Researcher: A histidine near the target's N terminus stands out at this site, at one end of a helical face of alanines and a phenylalanine. The target is a LUD domain-containing protein from the Terrabacteria group, possibly just one domain of it.

Its sequence is: MTHKQAAFAATAKSIIKNLEKRGMEGYFFENSASCVDAVLSSIPENSSISWGGSETIKESGLMDKISQGSYQLIDRFSASSPEESRELYAKSVLSDYYLMSSNAITLGGELVNIDGSGNRVACLIHGPRNVIILAGMNKIVTDVGTGIERVRNFAAPPNAHRLNRQTPCLANGSCGDCLSPDCMCNHIVITRRSGIQGRIKVYFIAEELGY

The starting binder, a 94-residue minibinder, is: SLDFYERLAERMEEAESVDEALDAVKEMVAERAEEEGESPSDYAVIVLYMVKIYLEEQGLSDEEILERLAEVSVSLGGDDPESARRVAELIVSS

Folding the sequences together gives this model.
Amino acid sequence: MTHKQAAFAATAKSIIKNLEKRGMEGYFFENSASCVDAVLSSIPENSSISWGGSETIKESGLMDKISQGSYQLIDRFSASSPEESRELYAKSVLSDYYLMSSNAITLGGELVNIDGSGNRVACLIHGPRNVIILAGMNKIVTDVGTGIERVRNFAAPPNAHRLNRQTPCLANGSCGDCLSPDCMCNHIVITRRSGIQGRIKVYFIAEELGY
Amino acid sequence: SLDFYERLAERMEEAESVDEALDAVKEMVAERAEEEGESPSDYAVIVLYMVKIYLEEQGLSDEEILERLAEVSVSLGGDDPESARRVAELIVSS
């Protein structure tokens, strides 16, 4: 076992123990393919499934696999109007499984998420019966403060540029905690624990995925 | 990338001393973070576990490992020394 493999395994093992103390579940897989197989095996046929926007979920191959399976897909991103978008969000709240990633996960087992519209973090907080989080090892941070800074400084400035947003973080290359109308950091959510035992299930993948 | 962590492990193994290895780690993480538009702190947890494993292989005591992890943690994360020590303690005890 290489130093890299040993470090990934040790990190995941430690965080999983902390997630469990916080009422969540944690799992570790060496690659996306084995992780996706395990996730699919855990989801009963004909379950309703919705998801948040996530490069991690796409890069893992999970979306391709659920599209081929016998599931009731609630595709919020297919909406053709604001009214349809609202209806699909309501259906997502009632889903059996909600798939997403976390912007950061602390060594202590906390989840840190920053969201604009709030659809993703709302489903994380409450509604879906099960929340499945896929996370590459690049999402792991030491603590909540570092997690908030990682998301503000790493995700916000590059995403503001990529999405052609007019924010002070573009000018400075770092988050200044601005109140610009174009700011994408409307919601900062720290999940300290799950009040519903096992509802939140975190799958670590020994790869770098997403932002 | 995963390739970065493999290169990091190789560089530590090539070092002629613990000090040289840790200096290389700090430099490589800082350089990688700059290239990717990230903070060195984004690498901290995995790198600190790699350093712990390396130091154990070099025969350092738990006390010596704790000191070195705290030192590296400050360099990677930029938090105050007390916070860096707490992170190091969590990693050593895990």

How do they fit together?

Modeller: All the structures and binding outcomes here come from computation, and none from measurement. The binder's helix 3 runs from the target's His3 past Ala7 and Thr11 to the loop bearing Ile140, Val141 and Thr142. Helix 1 meets target His3, Lys4 and Phe8, while helix 5 covers Leu107 and Thr142. Each design is compared with the parent, the best one so far.

Researcher: What does M50W do to the binder?

Modeller: It is predicted to be strongly deleterious. Met50, in helix 3, rests against the target's Ala7, and with tryptophan there is no reliable bound arrangement. The rigid double ring is probably too bulky for that space.

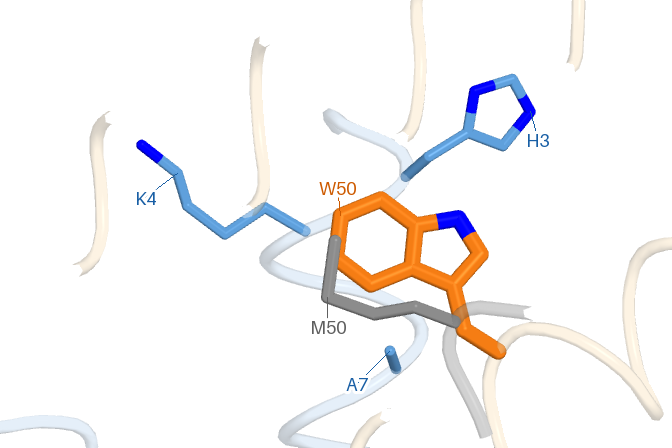
M50W is shown with the old side chain in gray, the new one in orange and target residues His3, Lys4 and Ala7 in blue. These views use one predicted model apiece and draw its polar contacts as dashes; only those that persist from model to model count as bonds in the text.

Researcher: And E57Y?

Modeller: That swap is also predicted to be strongly deleterious. Glu57, further along helix 3, lies against the target's His3 and hydrogen-bonds to it. Tyrosine replaces the carboxylate with a large ring, and the complex can no longer be modelled with confidence.

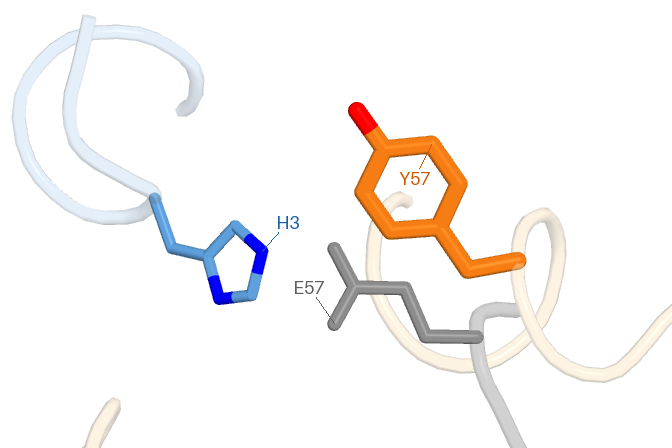
E57Y is shown with target His3.

Researcher: How does L90R fare?

Modeller: It is predicted to be beneficial, and this design becomes the parent. In helix 5, Leu90 touches the target's Leu107, and so does Arg90. Arginine's long stem can cover a hydrophobic neighbor while its charged tip reaches water, though the unchanged contact doesn't explain the gain.

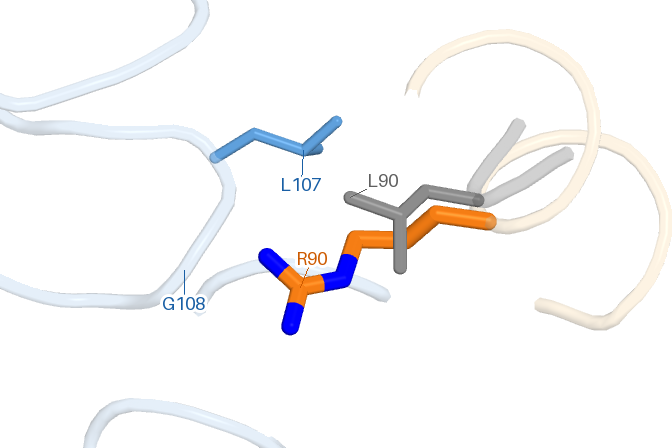
L90R is shown with target Leu107 and Gly108.

Researcher: What about E38D?

Modeller: The swap is predicted to be neutral, so the parent stays. Glu38, in a binder loop, has no consistent target contact in this parent, and the shorter aspartate only grazes the target's Phe154. Little seems to be at stake here.

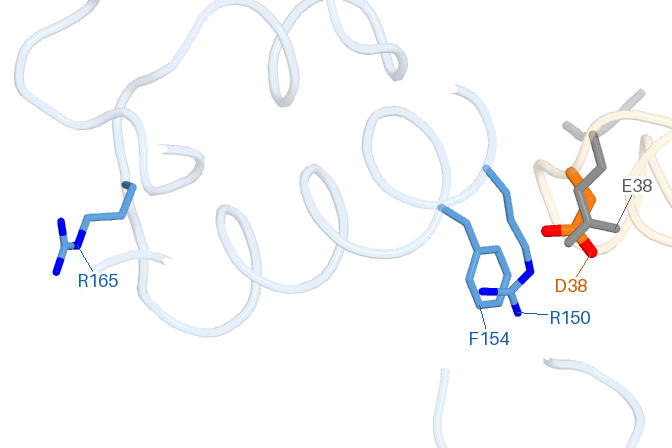
E38D is shown with target Arg150, Phe154 and Arg165.

Researcher: What happens with E57N?

Modeller: A strongly deleterious effect is predicted. Asn57 hardly reaches the target's His3, and the hydrogen bond is gone. Asparagine is polar, but it may lack the length or charge needed to hold the histidine.

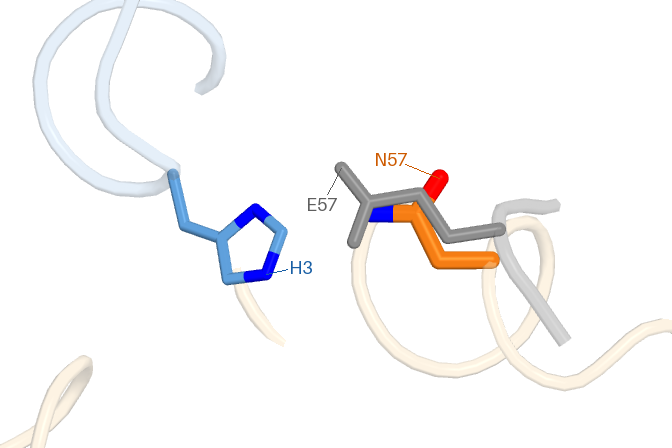
E57N is shown with target His3.

Researcher: And E57V?

Modeller: This too is predicted to be strongly deleterious. Valine's side chain cannot hydrogen-bond, and it makes no lasting contact with the target. The binder's Ala9 now touches target His3, and its Ser94 touches target Ser14, but these apparently cannot make up for losing glutamate.

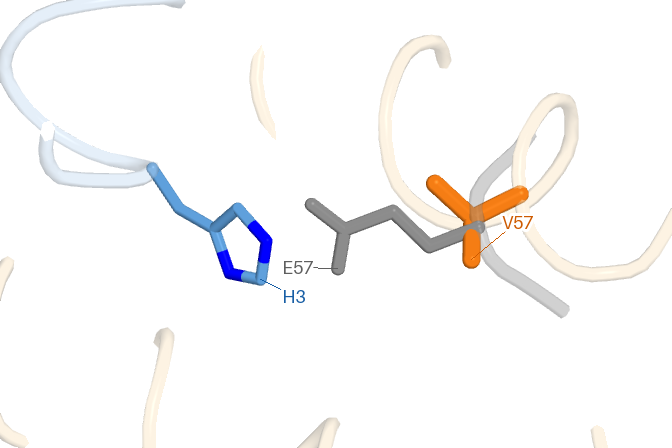
E57V is shown with target His3.

Researcher: What does M50Q give?

Modeller: It is predicted to be deleterious. Gln50 still lies against the target's Ala7, and the binder's Ala9 picks up target His3. Glutamine is close to methionine in size, so the likely cost is a polar amide beside alanine's methyl group.

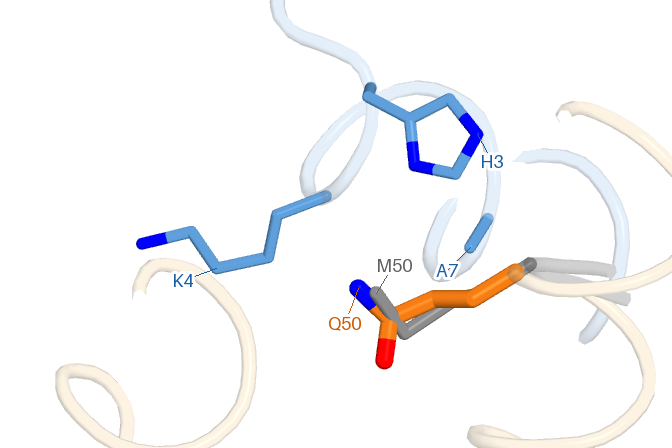
M50Q is shown with target His3, Lys4 and Ala7.

Researcher: How about Y5F?

Modeller: The prediction is deleterious. In helix 1, Phe5 contacts the target's Lys4 and Phe8 just as Tyr5 does. Only the hydroxyl is removed, and the contacts don't reveal why it matters.

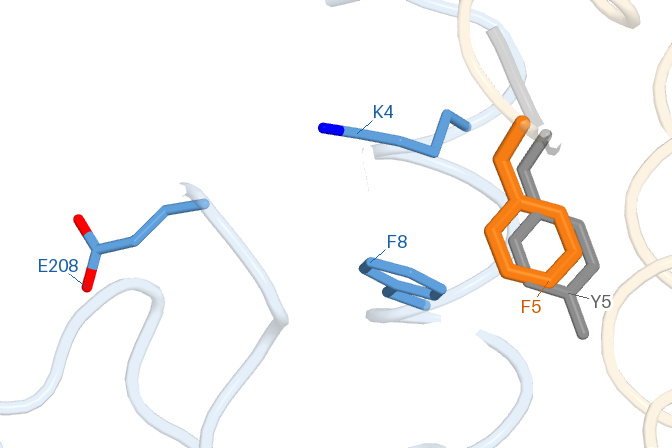
Y5F is shown with target Lys4, Phe8 and Glu208.

Researcher: What comes of E57K?

Modeller: It is predicted to be deleterious, though less so than the other swaps at this position. Lysine reverses the charge and fails to settle against the target. No replacement shows glutamate's hydrogen bond to target His3, which suggests that this bond matters. The parent still carries only L90R.

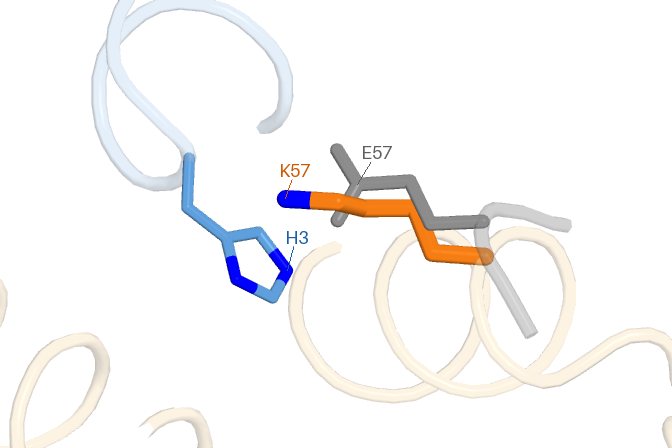
E57K is shown with target His3.

Researcher: And I46A?

Modeller: That is predicted to be strongly deleterious. Ile46, in helix 3, sits against the target's Phe8 and Thr11, and the alanine design has no dependable docked position. Trimming the side chain to a methyl probably leaves a hole in the middle of the interface.

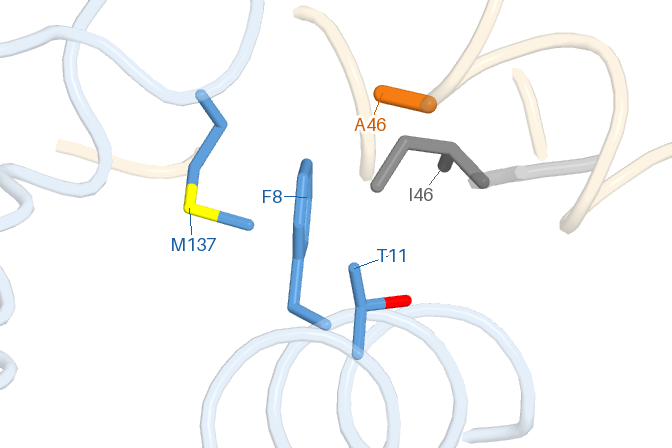
I46A is shown with target Phe8, Thr11 and Met137.

Researcher: What is the effect of V87F?

Modeller: Strongly deleterious, according to the prediction. Val87, in helix 5, fits against the target's Thr142, whereas phenylalanine leaves the binder's placement uncertain. The ring may crowd either the target loop or the binder's own helices.

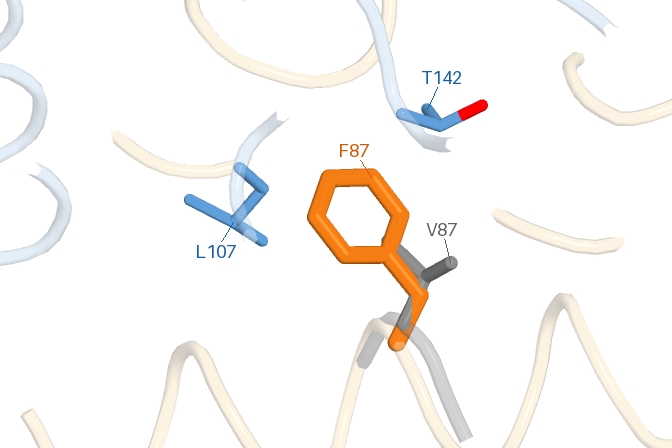
V87F is shown with target Leu107 and Thr142.

Researcher: How does Y49F do?

Modeller: It is predicted to be strongly beneficial, and it joins L90R in the parent. Tyr49, in helix 3, covers the target's Ala7, Ala10 and Thr11 and hydrogen-bonds to Ser14. Phe49 gives up that bond and the Ala7 contact, lying against Ala10, Thr11 and Ser14, while the binder's Ile46 loses touch with Thr11. The ring may seat better without a hydroxyl to accommodate, since burying a polar group can cost more than its hydrogen bond repays.

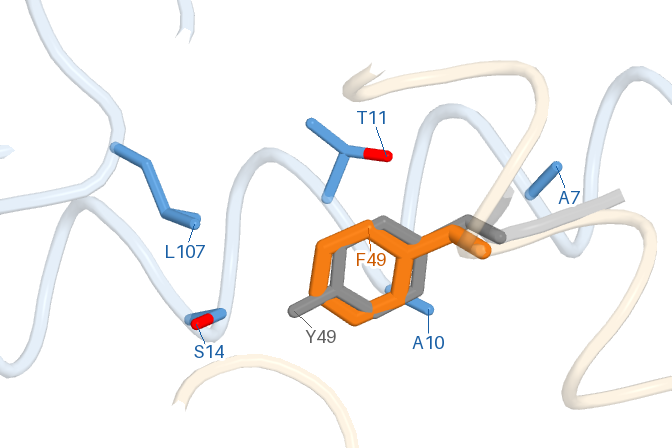
Y49F is shown with target Ala7, Ala10, Thr11, Ser14 and Leu107.

Researcher: What about E6D?

Modeller: This swap is predicted to be beneficial and is carried forward too. Asp6, in helix 1, keeps glutamate's packing and salt bridge with the target's Lys4. The binder's Glu57 stops packing against target His3 but retains its hydrogen bond. A shorter acid might form the salt bridge with less loss of flexibility, though the contacts alone don't account for the gain.

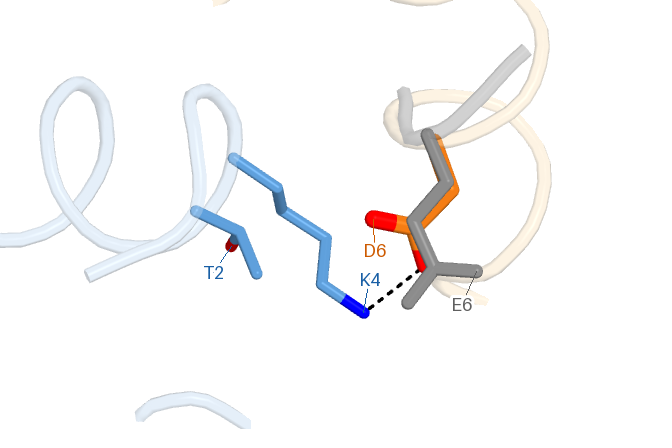
E6D is shown with target Thr2 and Lys4.

Researcher: And A9E?

Modeller: It is predicted to be deleterious. In this parent, Ala9 of helix 1 touches the target's His3. Glu9 reaches Thr2 as well and hydrogen-bonds to the backbone of His3 and Lys4. The binder's Met50 gains target His3 and Lys4, and its Ile53 gains His3. However, binder Glu13 loses its hydrogen bond to His3, and Phe49 leaves target Ser14. The larger residue seems to shift the fit, trading useful contacts for less valuable ones.

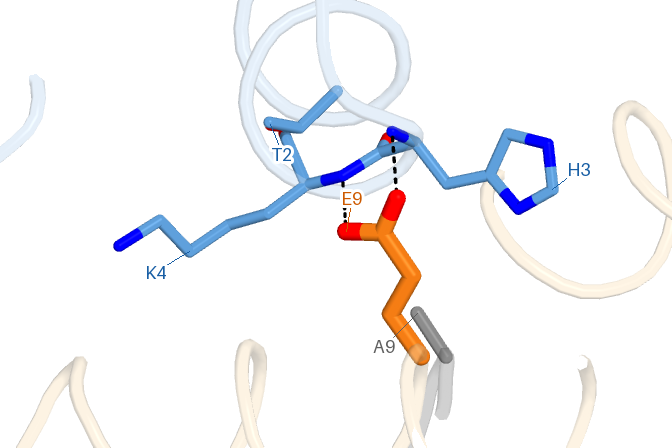
A9E is shown with target Thr2, His3 and Lys4.

Researcher: What does E38I change?

Modeller: Its effect is predicted to be neutral, and it is not kept. The loop residue Glu38 does touch the target's Phe154 in this parent, while isoleucine finds no stable partner. As with aspartate, the result suggests that this contact contributes little.

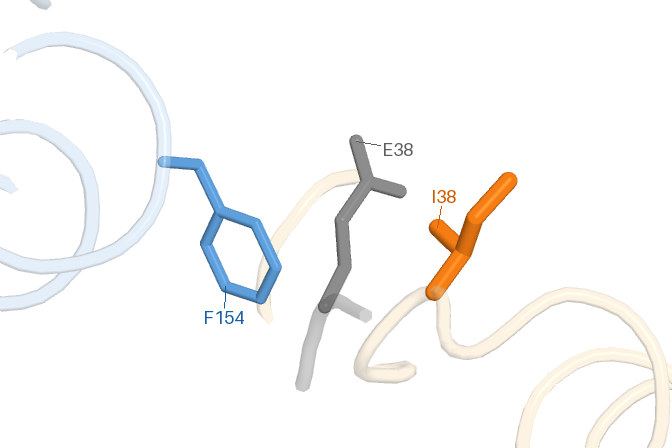
E38I is shown with target Phe154.

Researcher: And D42I?

Modeller: It is predicted to be neutral, leaving the parent unchanged. Asp42, in helix 3, only brushes the target's Ile140 and Arg150. Ile42 packs against Arg150, but that may merely offset the loss of an acid near a positive charge.

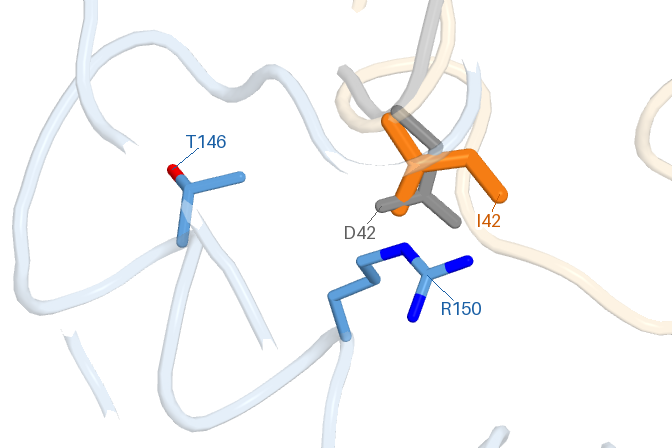
D42I is shown with target Thr146 and Arg150.

Researcher: Which design is best overall?

Modeller: The one with E6D/Y49F/L90R, which is predicted to be much better than the start, with a confidently modelled interface.

Its sequence is: SLDFYDRLAERMEEAESVDEALDAVKEMVAERAEEEGESPSDYAVIVLFMVKIYLEEQGLSDEEILERLAEVSVSLGGDDPESARRVAERIVSS

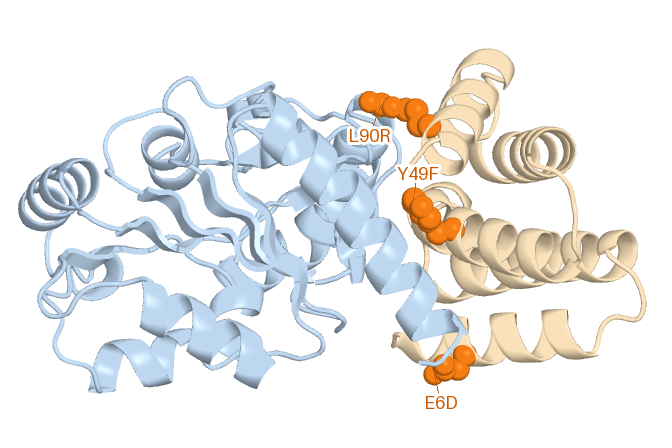
The final complex is shown with the target in pale blue, the binder in pale orange and the side chains that differ from the start as orange spheres.

Researcher: What does this target want from a binder?

Modeller: The predictions favor a closely fitted hydrophobic center: binder Ile46 against target Phe8 and Met137, Phe49 over Ala10, Thr11, Ser14 and Leu107, Met50 on Ala7, and Val87 on Thr142. Binder Val45, Ile53 and Ile91 complete that surface, though no swap tests them.

At the edge, they favor binder Glu57 and Glu13 hydrogen-bonding to target His3, a small Ala9 beside it, Asp6 paired with Lys4, and Tyr5 against Lys4 and Phe8. Arginine is preferred to leucine at binder position 90, despite the like charge of target Arg22 nearby, and positions 38 and 42 appear tolerant.

They argue against large rings at 50 or 87, an amide at 50, shrinking Ile46, replacing Glu57 and putting glutamate at 9. The ring hydroxyl is best kept at position 5 and left off at position 49.